# Tuning a minibinder against a Brassiceae MATH domain-containing protein

The starting design is a 65-residue minibinder that rests its first and third helices against a mostly helical surface of a MATH domain-containing protein from Brassiceae. All structures here are computer models, and all effects on binding are predicted from them rather than measured.

Target sequence: MEILRLLPRTEVISVPNVSEESIPLRTLEVIGFHVLPSQVQSVRLIFERHPEAAVEFRAKNQHLRTTYIIFLLSLIETLYQPLQELSSEDLVEADIALTYLKDAGFKVDWLENKLDLLKARKEKEKACEVRVQEMEVQLHDLKHKFEIEKAELVVCN

Starting binder: NEFLELLKSLKKSISPNNKDFYRRFQEAIEEVEEDDDDDDDDDSSPSPSRRIRILAFIIAILKAA

On binder helix 1, E2 hydrogen bonds to target S38, L6 lies against target I70, and L10 meets target H63. Helix 3 sets I52, L55, A56 and I59 around target F71, while its R51 forms a salt bridge with target E77. Each variant is built on the running best and compared with it. Replacements always refer to the binder.

## 1. L6→A/L10→F/R51→K

Predicted binding is much weaker, and the model cannot place the binder reliably. Alanine shortens the side chain facing target I70, phenylalanine adds bulk beside target H63, and lysine alters the partner of target S74 and E77. With both contacting helices changed, no single replacement can be blamed.

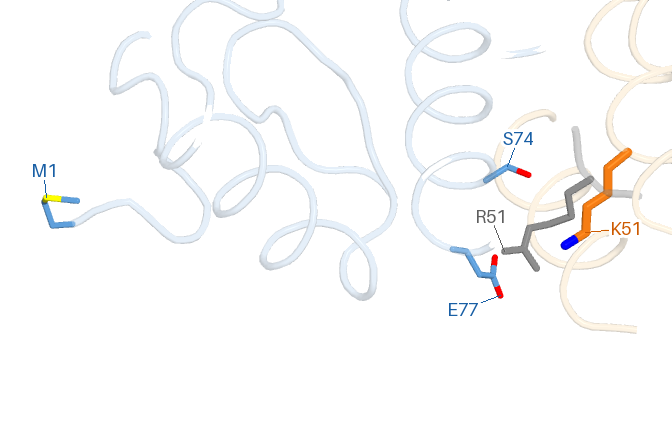
R51→K near target S74 and E77, with the old side chain gray, the new one orange and target residues blue. Here and below, any dashes link polar atoms that lie close in one sampled model; a bond that most other predictions lack is treated as absent in the text.

## 2. K63→E

This charge reversal in the binder's tail weakens predicted binding. Glutamate keeps lysine's contact with target L64 and adds a hydrogen bond to target Y68, but binder S9 loses touch with target L25. An extra hydrogen bond does not guarantee a better interface.

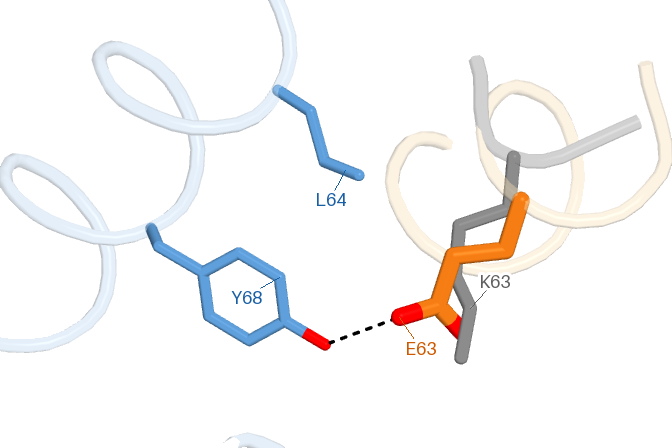
K63→E with target L64 and Y68.

## 3. L10→F

Predicted binding is essentially unchanged. The ring keeps leucine's contact with target H63 and reaches T66. Binder L6 also picks up target L36 and T66, and binder S13 hydrogen bonds to H63. There seems to be room for a larger hydrophobic side chain here, but no reward, so leucine stays.

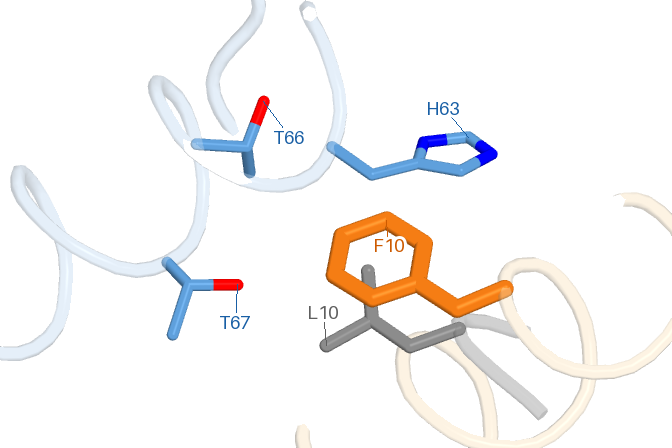
L10→F with target H63, T66 and T67.

## 4. K8→R/Y22→R/I52→V

Together these give stronger predicted binding and become the running best. Positions 8 and 22 have no lasting contact with the target before or after. Valine at 52 keeps target F71, S74 and L75 but lets go of E93 and A97, while binder P48 and S49 gain backbone hydrogen bonds to target T78.

The smaller side chain may let the start of helix 3 settle differently, though the arginines could also contribute.

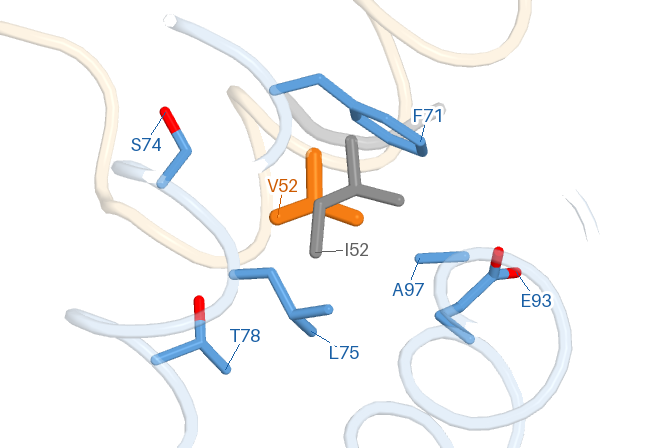
I52→V among target F71, S74, L75, T78, E93 and A97.

## 5. N18→D/Q26→N/I59→L

The variant is predicted to bind more weakly. Binder positions 18 and 26 stay clear of the target. Leucine at 59 keeps isoleucine's contacts with target T67, Y68 and F71 and adds Y100, so the contacts do not explain the decline. Leucine's shape may fit less well, or the other replacements may affect the binder's fold.

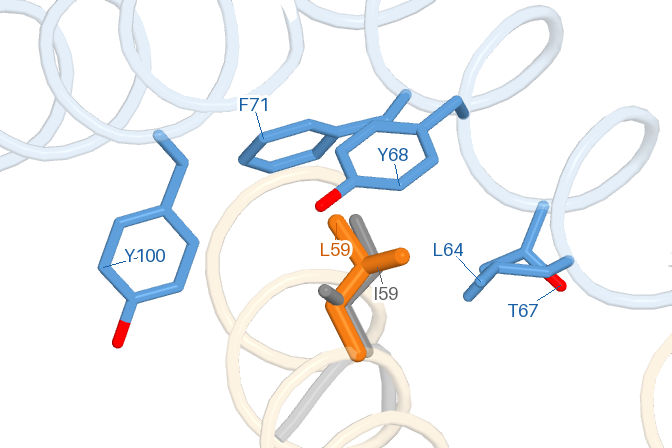
I59→L with target L64, T67, Y68, F71 and Y100.

## 6. L10→E/D41→G/K63→A

Predicted binding drops sharply, and no dependable pose emerges. Binder L10 packs against target H63 and T67 in the running best, where a glutamate could be costly to shield from water. Alanine also trims the side chain touching target L64, and glycine adds flexibility to a loop away from the interface. Their effects cannot be separated here.

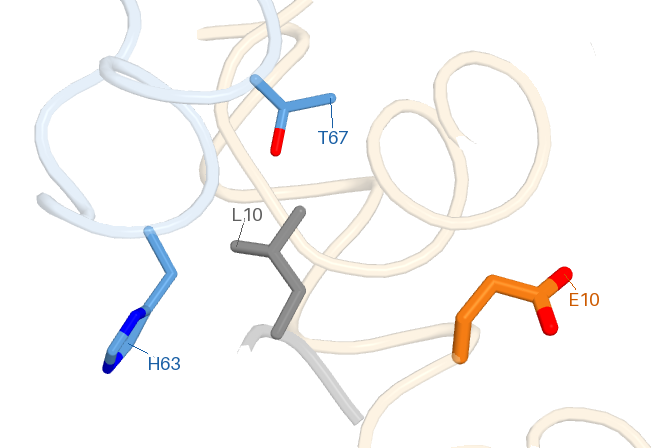
L10→E, overlaid on the earlier pose, with target H63 and T67.

## 7. L10→N

Predicted binding is far weaker with this replacement alone, leaving the binder's placement uncertain. Asparagine is close to leucine in size but offers a polar amide to target H63 and T67. Since phenylalanine is tolerated in the starting design, the likely requirement is hydrophobicity more than exact shape. That would also fit the glutamate in variant 6.

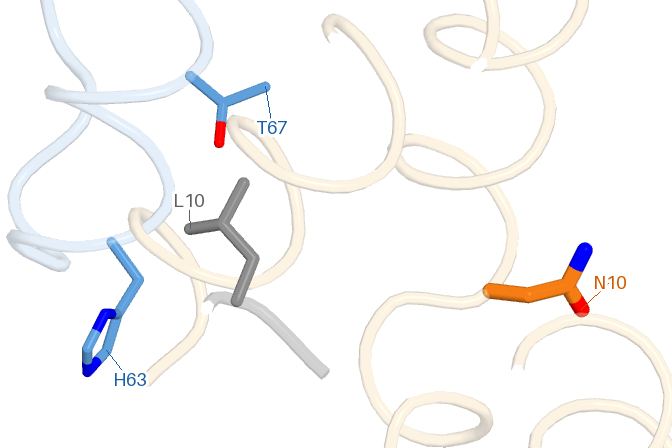
L10→N, overlaid on the earlier pose, with target H63 and T67.

## 8. L6→V/L55→A/I58→L

The prediction is for much weaker binding, without a reliable pose. In the running best, binder L6 covers target L25 and I70, L55 covers I70 and F71, and I58 only grazes T67. Shortening both leucines plausibly uncovers I70 from either side, although the change at 58 may share the blame.

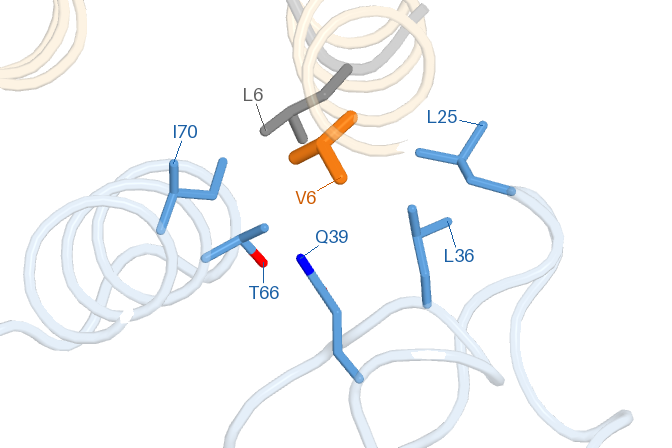
L6→V with target L25, L36, Q39, T66 and I70.

## 9. A56→E/I58→D

Predicted binding becomes far weaker, and the model finds no convincing arrangement. Binder A56 normally tucks against target F71 and Y100, with I58 skimming T67. Glutamate brings bulk and charge to that aromatic surface, while aspartate is poor at supporting a helix. Either could be disruptive.

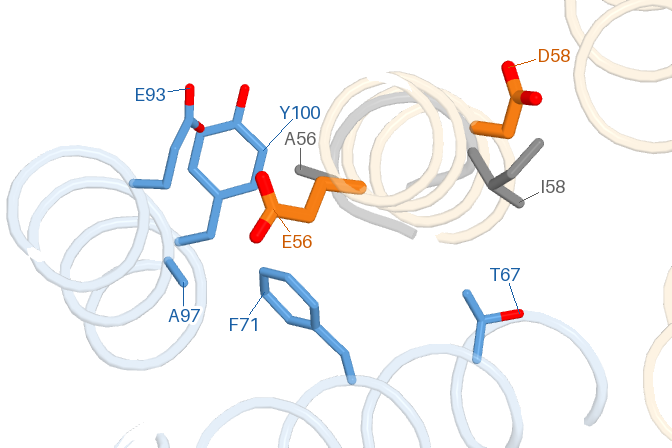
A56→E/I58→D, overlaid on the earlier pose, with target T67, F71, E93, A97 and Y100.

## 10. I58→V/A60→Q

This pair strengthens predicted binding and is carried forward as the running best. Valine brushes target T67 just as isoleucine does. Alanine at 60 has no steady partner, whereas glutamine is long enough to lie against target Y100. That added contact is the more obvious explanation, but neither replacement is tested alone.

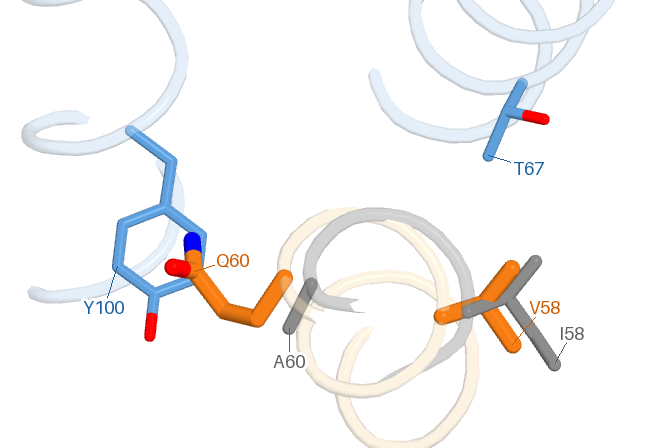
I58→V/A60→Q with target T67 and Y100.

## 11. E5→L/R51→Q/L55→P

A steep fall in predicted binding follows, with no trustworthy pose. Binder E5 has only a glancing contact with target L25 to lose, but glutamine cannot reproduce R51's salt bridge with target E77. Proline is a particular suspect, because it replaces the leucine on target I70 and F71 and interrupts backbone hydrogen bonding within helix 3.

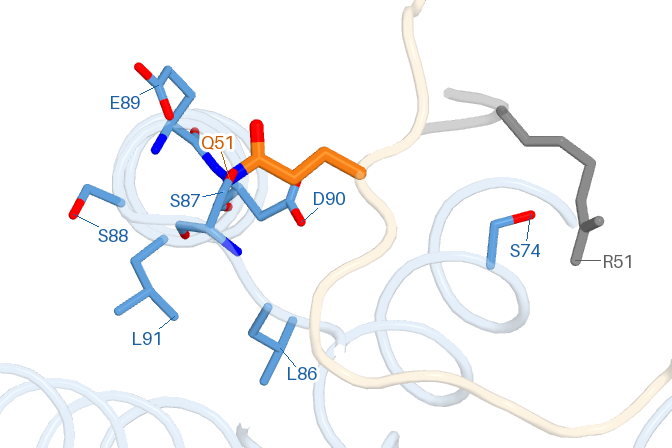
R51→Q, overlaid on the earlier pose, with target S74 and the stretch from L86 to L91.

## 12. R51→K

Predicted binding holds about level. Lysine only brushes target S74, losing both arginine's hydrogen bond to it and the salt bridge with target E77. These polar contacts therefore seem dispensable, at least while the positive charge remains. The running best keeps arginine.

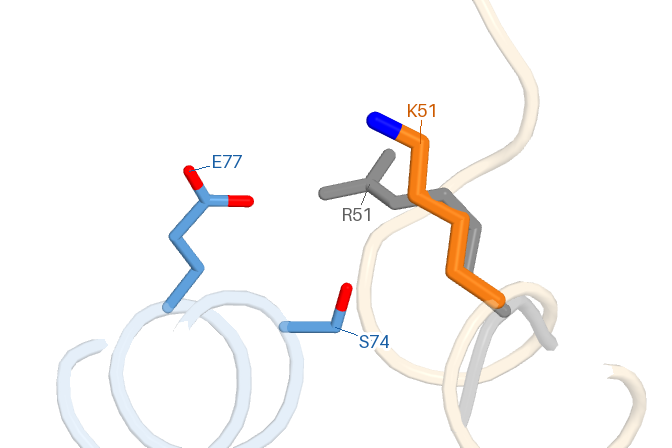
R51→K with target S74 and E77.

## 13. D43→I

There is little change in predicted binding. Position 43 lies in the binder's acidic loop, and neither aspartate nor isoleucine makes steady contact with the target. Added hydrophobicity presumably has nothing to pack against here, and the replacement is not kept.

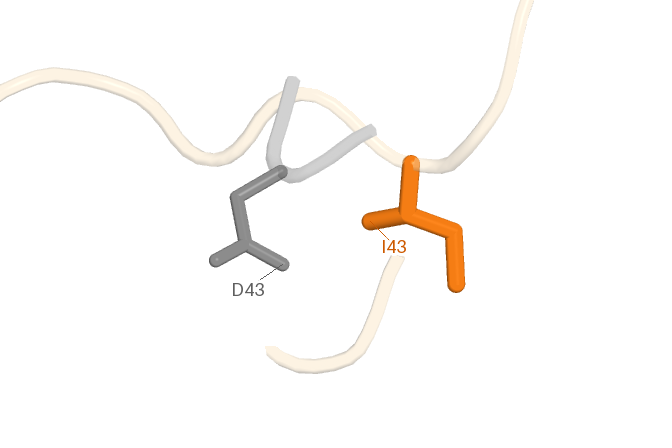
D43→I, with the old binder overlaid on the new pose and no target residue near enough to draw.

## 14. E2→L/E5→R/V58→I

Binding is predicted to be much weaker, and the pose is unresolved. Binder E2 ordinarily packs against target L36 and hydrogen bonds to S38, a bond leucine's side chain cannot make. Arginine at 5 reverses a charge beside target L25. Isoleucine at 58, by target T67, merely restores the starting residue, so suspicion falls mainly on the helix 1 pair.

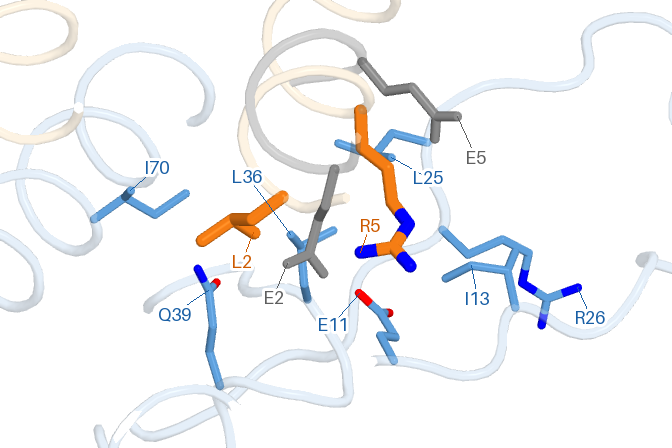
E2→L/E5→R, overlaid on the earlier pose, with target residues including L25, R26, L36 and Q39.

## 15. K63→P

Predicted binding is stronger, making this the running best. Proline touches target L64 more lightly than lysine does, and the contacts shift elsewhere. Binder L6 gains target L36, and L10 gains T66 and T67, while binder V52 loses target F71 and I59 loses T67.

Proline may restrain the tail in a way that helps helix 1 settle. Removing the positive charge seems an insufficient explanation, since glutamate here weakens predicted binding.

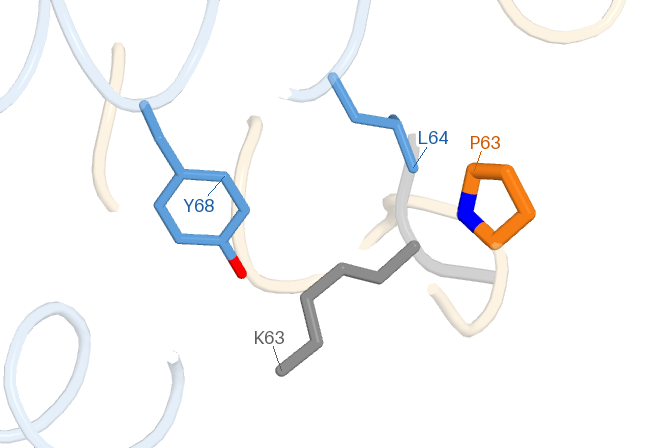
K63→P with target L64 and Y68.

## 16. L10→F/A56→R

Here predicted binding is far weaker, with no reliable placement. Binder L10 now packs against target H63, T66 and T67, and A56 against F71 and Y100. Phenylalanine is tolerated in variant 3, so the likelier problem is arginine, which, like the earlier glutamate, is much larger than alanine and charged. The ring may also fit this updated design less well.

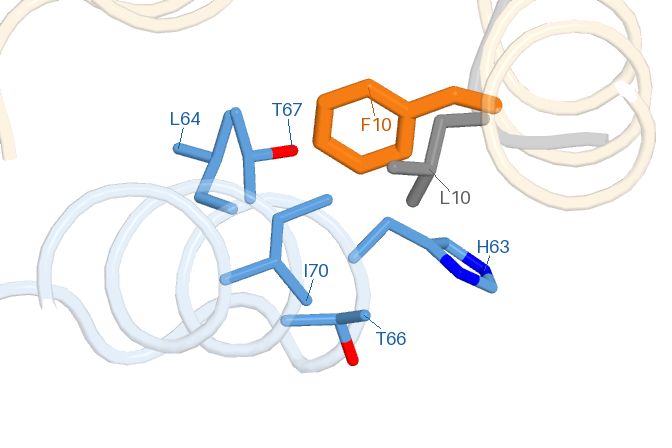
L10→F, overlaid on the earlier pose, with target H63, L64, T66, T67 and I70.

## 17. E5→A/L10→F/R51→K

The combination greatly weakens predicted binding and leaves the pose in doubt. Alanine shortens a side chain that now rests on target L25, phenylalanine enlarges the one on H63, T66 and T67, and lysine replaces the partner of S74 and E77. The last two are each neutral alone in earlier designs. Either E5 matters, or those tolerances do not survive in this combination and setting.

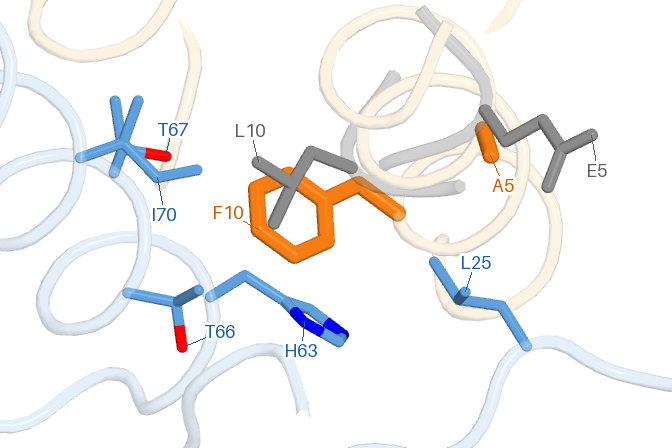
L10→F/E5→A with target L25, H63, T66, T67 and I70.

## 18. L10→F/K12→A/A56→R

Much weaker predicted binding results, again without a settled pose. Binder K12 has no regular target contact, and changing it does not rescue the pair from variant 16. Crowding against target F71 and Y100 remains a plausible cause, though the replacement at 56 is never isolated.

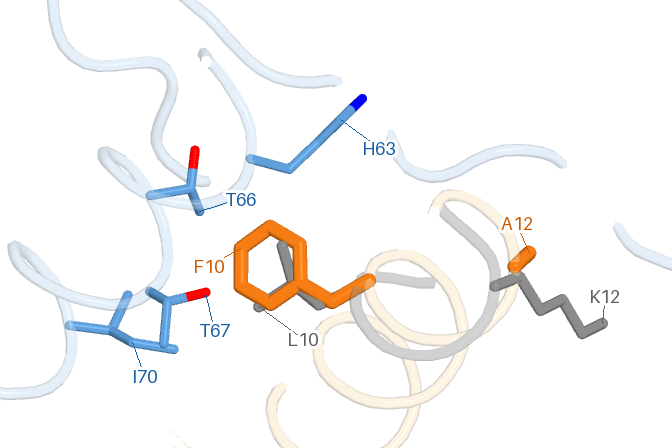
L10→F/K12→A, overlaid on the earlier pose, with target H63, T66, T67 and I70.

## The resulting design

The best design overall is variant 15, which carries K8→R/Y22→R/I52→V/I58→V/A60→Q/K63→P. Its predicted binding is much stronger than the starting design's, and its interface is modelled with confidence.

Final binder: NEFLELLRSLKKSISPNNKDFRRRFQEAIEEVEEDDDDDDDDDSSPSPSRRVRILAFVIQILPAA

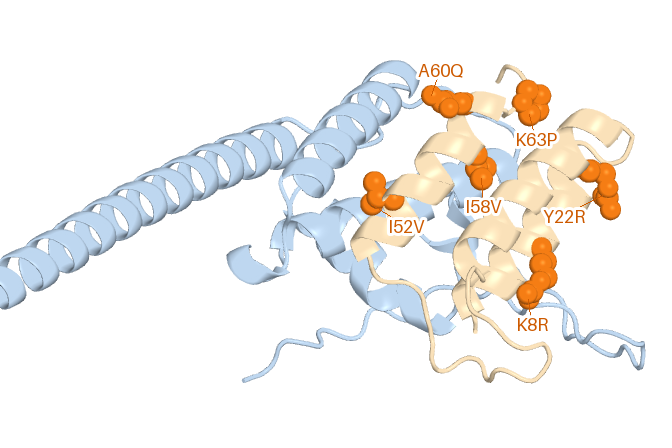
The final complex, with the target pale blue, the binder pale orange and side chains that differ from the start as orange spheres.

## What this target wants

The predictions favor hydrophobic packing from two binder helices. On helix 1, L6 covers target L25, L36, T66 and I70, and L10 covers H63, T66 and T67. On helix 3, V52 meets target S74 and L75, L55 meets I70 and F71, and a small A56 and a branched I59 sit against F71 and Y100. The clearest evidence is at position 10, where a polar replacement alone sharply weakens predicted binding and phenylalanine offers no gain.

At the edges, the predictions favor proline at binder position 63 and designs that retain E2 and E5 and carry V58 together with Q60, which ends up hydrogen bonded to target Y100. Position 51 accepts arginine or, as a lone change, lysine.

The changes to avoid, on these predictions, are polar residues at 10 and glutamate at 63. Shorter side chains at 6 and 55, large charged ones at 56, and proline or aspartate in the middle of helix 3 also look unfavorable, though that evidence comes only from combined replacements.